Client: Which surface of LpqV, a protein from Mycobacteriaceae, does this 94-residue minibinder cover?

Target: MTTAVGAPAESTEDDYFQACMAARTWMEQRGDDLRVQIEPYLAMVQSTQSAGPATFGAPWSELSAGQQSAVIVAVEAAADRMCG

Starting binder: PVEEFRRAVEAFKRFARKKGLENTPLAKEAFRVMADFLSGRASSEELNEAFRKLVEVDEEFESHVARLRFLLHQYPISEEAERLVEVVREVMRQ

Predicted structure:
């Protein structure tokens, strides 16, 4: 499995880290295998449209394609506990 | 951006050397997978697997592989990818 979108990931390192940690925190509440939590988490952040650190302070629909790619990349890193 | 990536790869290699892991299959696989990822021959999943194995051996690798993973996804397949592949191979040979 490669990245889920065709655009280059576009974020600051701080935004990336914050999105990664938000995802990791959510995933750790739900079970032992964080990788199976990627799709439910992404579905949740895409539907709720909140403007928190999970999506760089803006609703998912307001992110550029590159920013959306960066969120997905960060969530994948969170599932492997590689936020940094 | 190429220089920032070079510094991150060099820091990773110096850290692996400090830990006595530089010449092990795990470290060599990480270099190979980074080059393959940049050339489109390895997936993000393969990259993550190689990095995860290093973190399992020594969790201090986490910050190094996290920075490399971040930088690697900023430069997907492009003309600059060839320069980044050269950086990985040059540092590996040091």
């Amino acid at each position: 499995m490669t990245t889920a979108v065709g655009a280059p990931a576009e974020s600051t390192e701080d935004d990336y880290f914050q999105a990664c940690m938000a995802a990791r925190t959510w995933m750790e509440q739900r079970g032992d295998d964080l990788r199976v939590q990627i799709e439910p988490y992404l579905a949740m952040v895409q539907s709720t449209q909140s403007a928190g650190p999970a999506t760089f302070g803006a609703p998912w629909s307001e992110l550029s394609a590159g920013q959306q790619s960066a969120v997905i990349v960060a969530v994948e890193a969170a599932a492997d506990r590689m936020c940094g | 951006p190429v220089e920032e990536f070079r510094r991150a790869v060099e820091a990773f290699k110096r850290f692996a050397r400090k830990k006595g892991l530089e010449n092990t299959p795990l470290a060599k696989e990480a270099f190979r997978v980074m080059a393959d990822f940049l050339s489109g021959r390895a997936s993000s999943e393969e990259l993550n697997e190689a990095f995860r194995k290093l973190v399992e051996v020594d969790e201090e690798f986490e910050s190094h592989v996290a920075r490399l993973r971040f930088l690697l996804h900023q430069y997907p397949i492009s003309e600059e990818a060839e320069r980044l592949v050269e950086v990985v191979r040059e540092v590996m040979r040091q």

Consultant: It covers a largely acidic face running from the target's Pro8 loop, across helices bearing Glu13, Tyr16, Glu76 and Asp80, to Met82 in the tail. Binder helices 3 and 4 supply most contacts. Every structure and binding outcome here is computed, not measured.

Client: Would E62K change how the starting design binds?

Consultant: Yes, it is predicted to bind far more strongly and becomes the incumbent, the design to beat. In helix 4, Glu62 only grazes the target's Arg24 and tail, and lysine only grazes Arg81 and Met82. Packing on Met82 shifts from the binder's Asn48 and Phe51 to Val55 and Val65. These contacts hardly explain the gain, though shedding negative charge may suit an acidic target.

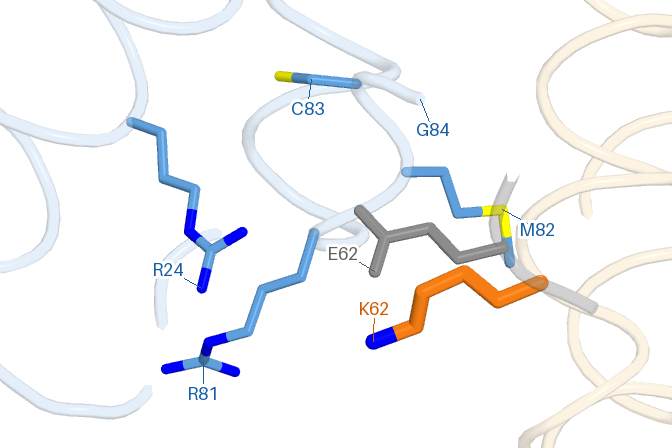
E62K near the target's Arg24 and Arg81 to Gly84, with the old side chain gray, the new one orange and target residues blue. Dashes in these pictures mark polar contacts in a single prediction; the text goes by what most predictions agree on, which may be fewer bonds.

Client: What are A66R and P76D likely to do to binding?

Consultant: Likely diminish it greatly, so both are dropped. Ala66 in helix 4 rests on the target's Met82, and Pro76 in helix 5 on its Pro8. The variant has no reliable pose, but adding charge at either nonpolar contact could be costly.

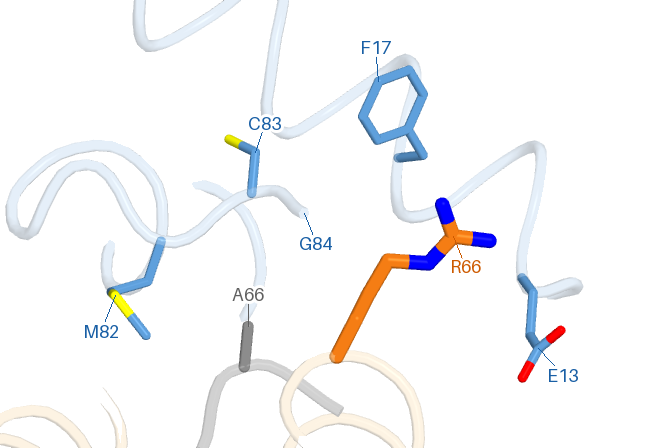
A66R beside the target's Phe17, Met82 and Cys83.

Client: Does pairing R52K with R69K favour binding or disfavour it?

Consultant: It strongly disfavours predicted binding, and the incumbent stays. Arg52 in helix 3 and Arg69 in helix 4 both form salt bridges with the target's Asp80, and Arg69 also hydrogen-bonds to Glu76's backbone. With lysines, no convincing pose emerges. Charge is conserved, so arginine's reach or hydrogen-bonding geometry may matter at one or both sites.

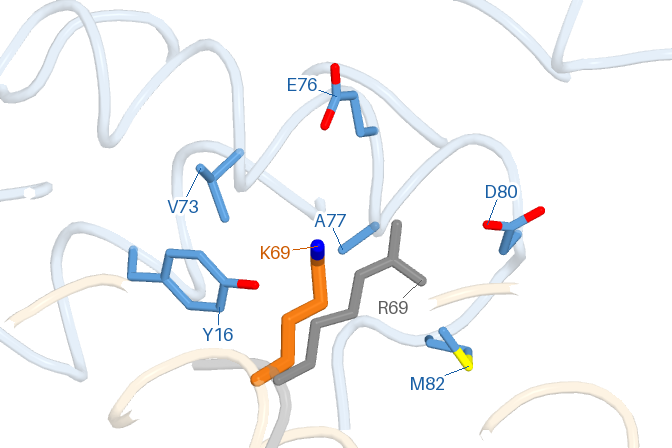
R69K near the target's Glu76, Ala77 and Asp80.

Client: Is the R52S, R69L, Q74I variant better, worse or the same?

Consultant: Much worse in the prediction, and it is discarded. It removes the same arginines' bridges to the target's Asp80, while replacing a loop glutamine that brushes Pro8 to Ser11. Its placement is uncertain, and no single replacement can be blamed.

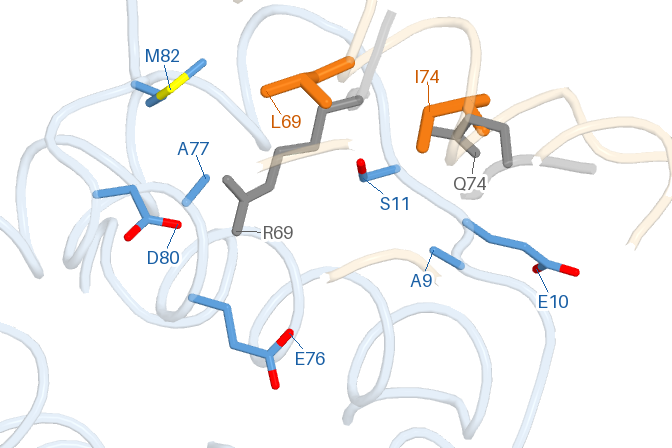
R69L and Q74I with the target's Ala9 to Ser11, Ala77 and Asp80.

Client: Where does the F51L, P76I variant stand relative to the incumbent?

Consultant: Behind it in predicted binding, so neither is kept. Phe51 in helix 3 skims the target's Met82, whereas leucine makes no lasting contact. Isoleucine only brushes the target's Pro8, where proline sits snugly. Binder Arg69 gains Met82 but loses its backbone hydrogen bond. Looser packing may explain the decline.

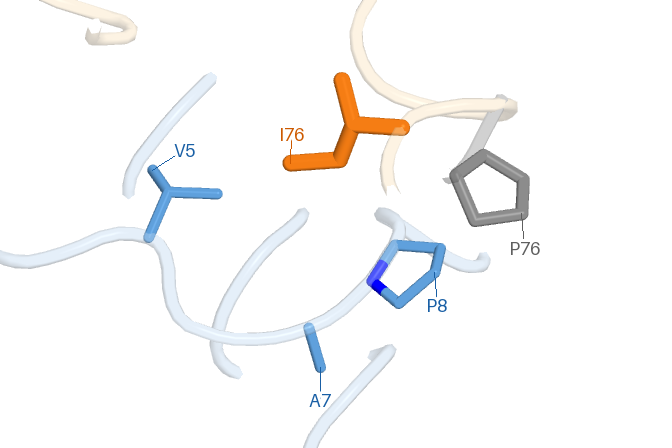
P76I beside the target's Val5, Ala7 and Pro8.

Client: Would R69I with L84A leave the binder binding any differently?

Consultant: Yes, more strongly by prediction, and both carry forward. Ile69 gives up arginine's polar bonds and lies against the target's Ala77 and Met82, nonpolar partners that plausibly suit it. Binder Asn48 and Phe51 regain Met82, while Ala66 loses it. Position 84 in helix 6 has no steady target contact either way, though an indirect contribution remains possible.

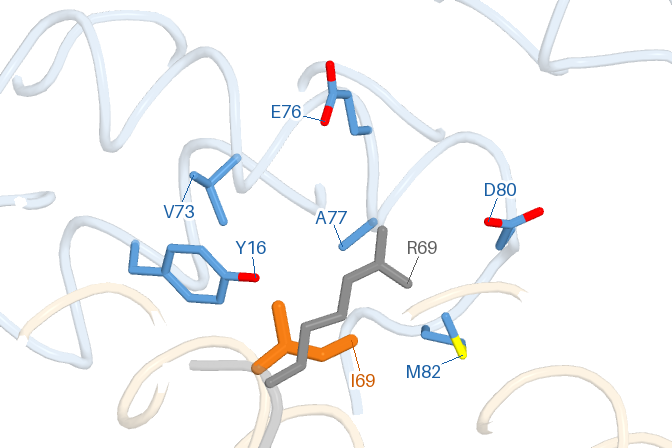
R69I among the target's Ala77, Asp80 and Met82.

Client: What are N48W and K62Y likely to do?

Consultant: Likely weaken binding sharply, leaving the incumbent in place. Asn48 in helix 3 touches the target's Met82, and Lys62 touches Gly84. The model cannot place this variant confidently. One or both aromatic rings may crowd the target's tail.

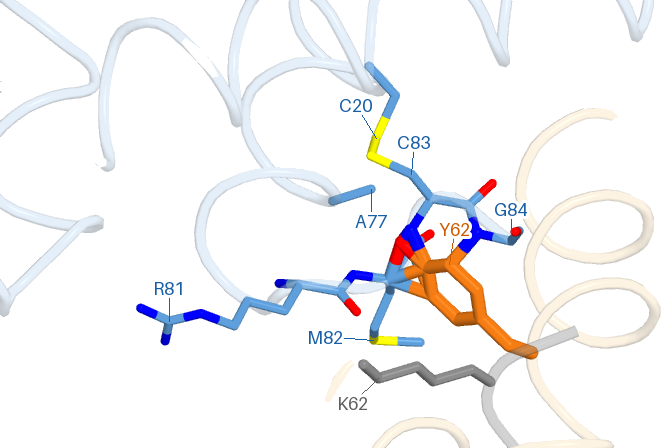
K62Y near the target's Arg81 to Gly84.

Client: Does K62Q with Y75F favour binding or disfavour it?

Consultant: Neither, the prediction suggests, so the incumbent stays. Gln62 keeps lysine's contact with the target's Gly84 without putting a positive charge near Arg24, while binder Ile69 loses Ala77. Neither ring at 75, in helix 5, steadily touches the target. Position 62 apparently needs no positive charge.

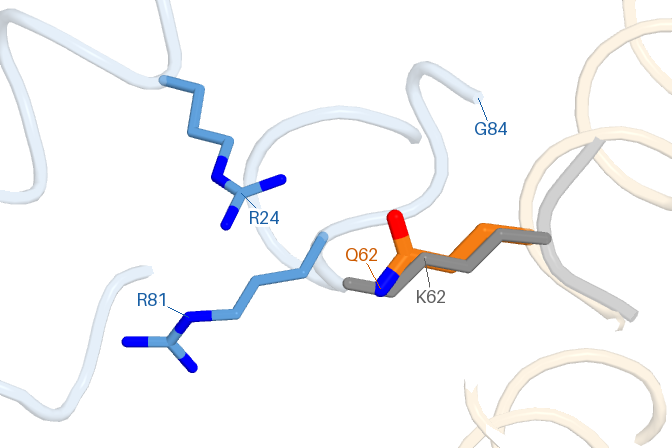
K62Q with the target's Arg24, Arg81 and Gly84.

Client: Is the A66D, Q74I variant better, worse or the same?

Consultant: Far worse, as modelled, and it is set aside. In the incumbent, Ala66 nestles against the target's Cys83, and Gln74 hydrogen-bonds to Ser11's backbone. There is no trustworthy new pose, but aspartate could bury a charge, and isoleucine's side chain cannot hydrogen-bond.

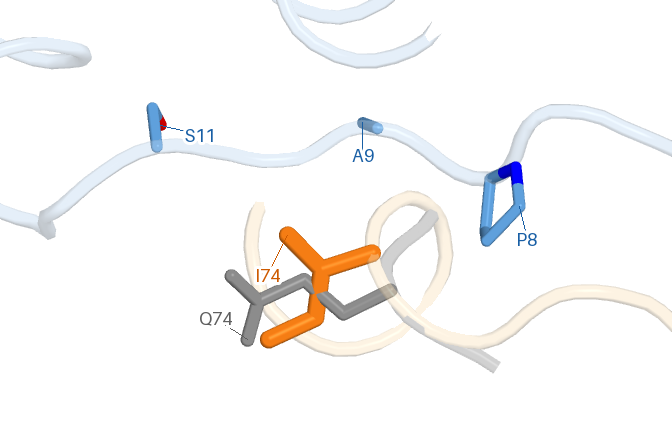
Q74I, laid onto the earlier design's pose, near the target's Pro8, Ala9 and Ser11.

Client: Where does I69Y with F70M stand?

Consultant: Far behind the incumbent in predicted binding, so both go. Ile69 fits against the target's Ala77 and Met82, while its helix 4 neighbour Phe70 covers Thr12, Glu13 and Tyr16. The new complex is uncertain. Tyrosine may be too bulky, and methionine lacks phenylalanine's flat face.

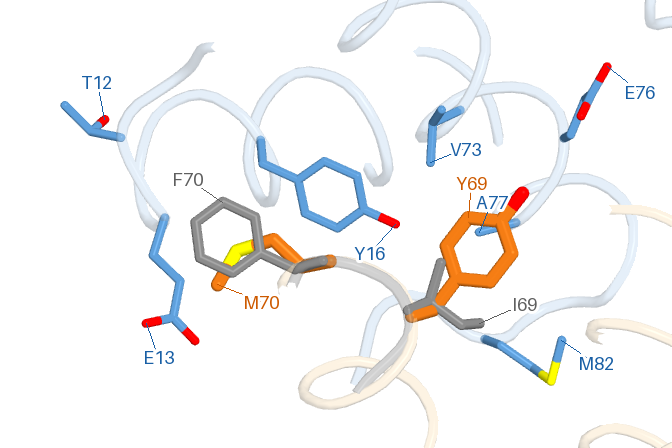
F70M and I69Y, laid onto the earlier design's pose, near the target's Glu13, Tyr16, Ala77 and Met82.

Client: Would K62E with F70E make any difference?

Consultant: Yes, binding is expected to be much weaker, with no dependable pose, and the incumbent holds. K62E undoes the earlier gain beside the target's tail. F70E swaps the ring covering the target's Glu13 and Tyr16 for an acid that Glu13 could repel. Both may hurt.

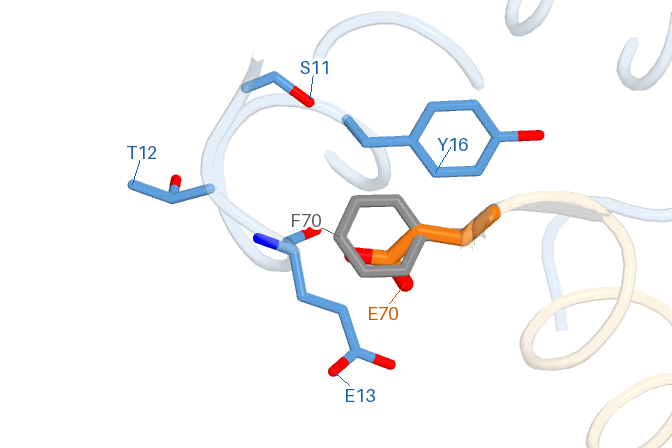
F70E, laid onto the earlier design's pose, near the target's Thr12, Glu13 and Tyr16.

Client: What are N48R and Y75A likely to do?

Consultant: Likely enhance binding, and this variant becomes the incumbent. Arg48 keeps asparagine's contact with the target's Met82 and adds salt bridges to Glu76 and Asp80. Unlike tyrosine, Ala75 touches the target's Glu10 and forms a backbone-to-backbone hydrogen bond with Ala9, perhaps because a smaller residue lets the loop approach. Binder Ser78 also gains Pro8, although Val55 loses Met82 and Ile69 loses Ala77. Either replacement could be responsible.

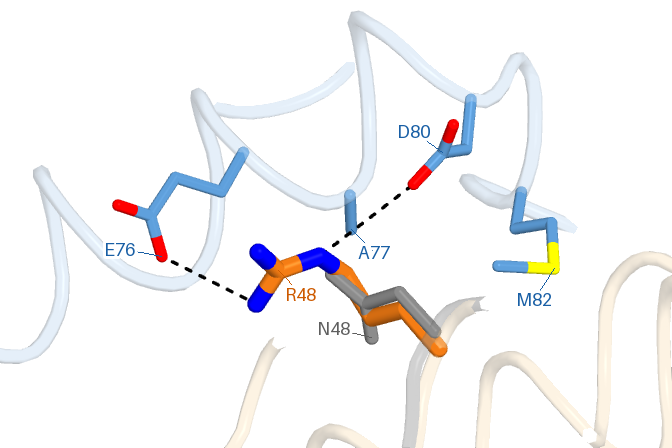
N48R with the target's Glu76, Asp80 and Met82.

Client: Does E45P with F70Q favour binding or disfavour it?

Consultant: It heavily disfavours it in the model, so neither stays. Glu45 makes no regular target contact, but proline could disturb helix 3. Glutamine removes the ring that covers the target's Thr12, Glu13 and Tyr16. With the pose unresolved, both explanations remain tentative.

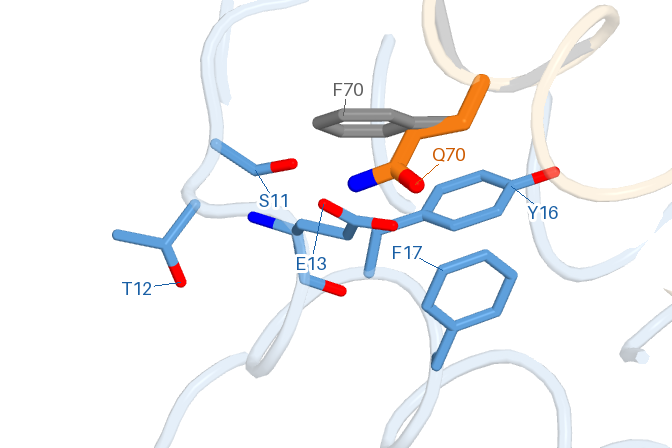
F70Q, laid onto the earlier design's pose, near the target's Glu13, Tyr16 and Phe17.

Client: Is the S44V, I69L variant better, worse or the same?

Consultant: Much worse for predicted binding, and the incumbent remains. In helix 3, Ser44's faint touch on the target's Glu76 disappears with valine. Leu69 meets the target's Met82 as isoleucine does, and binder Ala75 even gains Pro8. The contacts don't explain so large a drop.

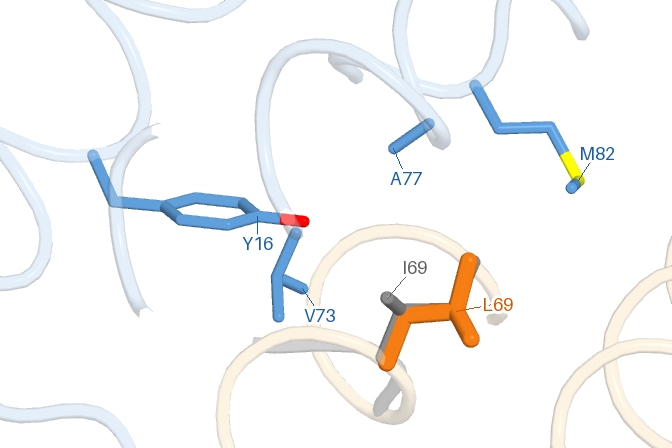
I69L near the target's Tyr16, Ala77 and Met82.

Client: Where does A66Y with R67G stand?

Consultant: Far behind, by prediction, and it is not kept. Tyrosine may not fit where Ala66 meets the target's Cys83. Glycine removes Arg67's salt bridge to the target's Glu13 and could loosen helix 4. No credible pose is available to separate these effects.

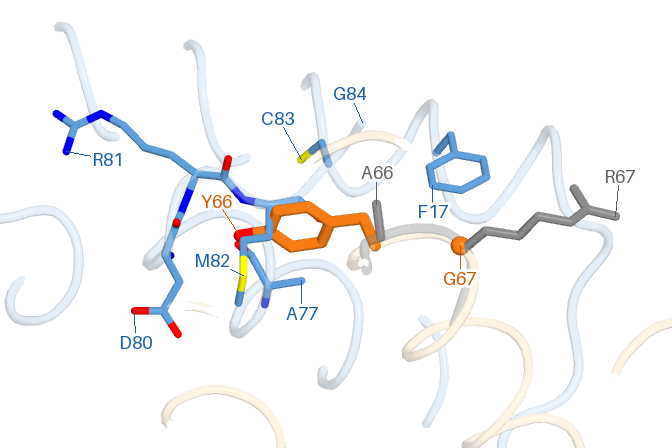
A66Y and R67G, laid onto the earlier design's pose, near the target's Phe17, Met82 and Cys83.

Client: Would A50V, I69R and R89L together change binding?

Consultant: Yes, they are predicted to weaken it greatly, so the incumbent stays. Positions 50 and 89, in helices 3 and 6, make no steady target contact before or after. Arg69 recovers its bonds to the target's Asp80 and Glu76 backbone but gives up isoleucine's packing on Met82. Binder Arg48 loses Glu76 and Met82, though Val55 regains Met82. The two arginines may compete for one acidic patch.

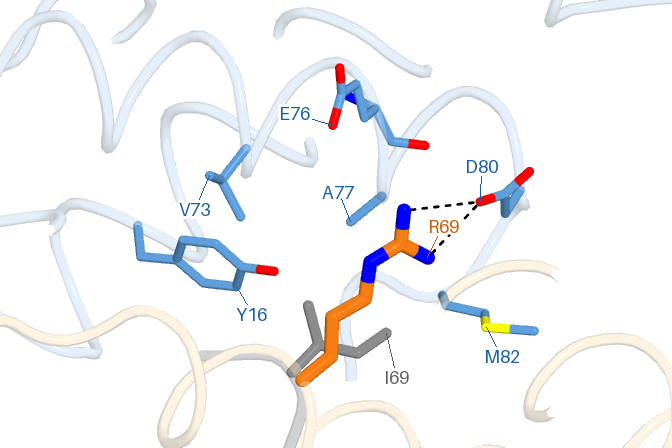
I69R with the target's Glu76, Ala77, Asp80 and Met82.

Client: What are R48H, K62N and S78A likely to do?

Consultant: Likely strengthen binding, and all three enter the incumbent. His48 trades arginine's salt bridges for a hydrogen bond to the target's Asp80, and packs on Ala77 as well as Glu76 and Met82. Asn62 removes the charge near the target's Arg24 and hydrogen-bonds to the backbones of Arg81 and Gly84. Ala78 in helix 5 retains serine's contact with Pro8. Binder Ala66 and Phe70 also reach Phe17, and Ala75 reaches Pro8. The fit seems closer overall, but the credit cannot be divided.

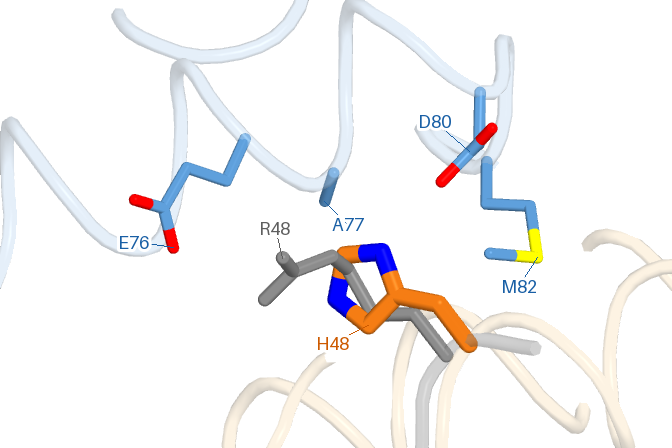
R48H with the target's Glu76, Ala77, Asp80 and Met82.

Client: Does I69Q favour binding or disfavour it?

Consultant: It disfavours predicted binding and is dropped. Isoleucine presses on the target's Met82, whereas glutamine merely skims Tyr16, Val73 and Ala77. Binder Val65 also loses Met82, and Arg52 loses its bridge to Asp80. This lone replacement suggests that nonpolar packing at 69 supports the surrounding contacts.

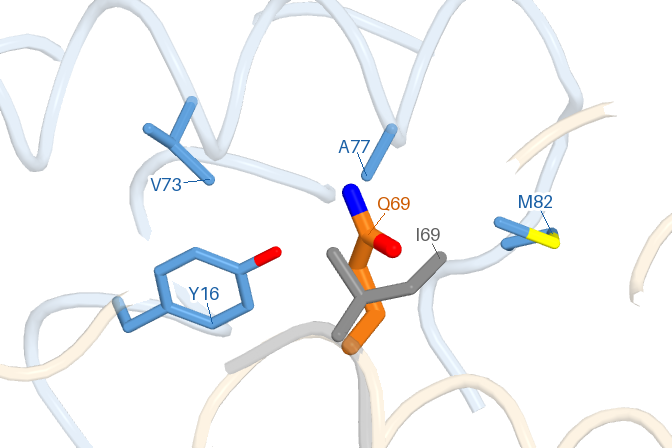
I69Q near the target's Tyr16, Val73, Ala77 and Met82.

Client: Which design is best overall?

Consultant: The variant that adds R48H, K62N and S78A. It has a confidently modelled interface and far better predicted binding than the start, from which it differs by N48H, E62N, R69I, Y75A, S78A and L84A.

Final binder: PVEEFRRAVEAFKRFARKKGLENTPLAKEAFRVMADFLSGRASSEELHEAFRKLVEVDEEFNSHVARLIFLLHQAPIAEEAERAVEVVREVMRQ

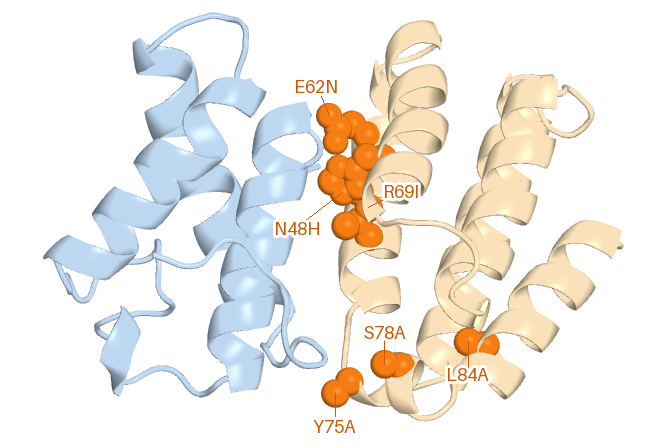
The final complex, with the target pale blue, the binder pale orange and side chains that differ from the start as orange spheres.

Client: What does this target want from a binder?

Consultant: The predictions favour nonpolar packing around the target's Met82, supplied by binder Phe51, Val55, Val65 and Ile69. They favour small Ala66 against Phe17 and Cys83, and aromatic Phe70 over Thr12, Glu13, Tyr16 and Phe17. The target's acids are met by His48 and Arg52 at Asp80, and Arg67 at Glu13. Neutral, polar Asn62 suits the tail's backbone, while binder His73, Gln74 and small Ala75 hydrogen-bond to the backbone of the Pro8 loop.

The clearest things to avoid are glutamate at 62 and glutamine at 69. Large or charged residues at 66, loss of the ring at 70, and arginine, leucine or tyrosine in place of Ile69 also look unfavourable, though those predictions all involve accompanying replacements.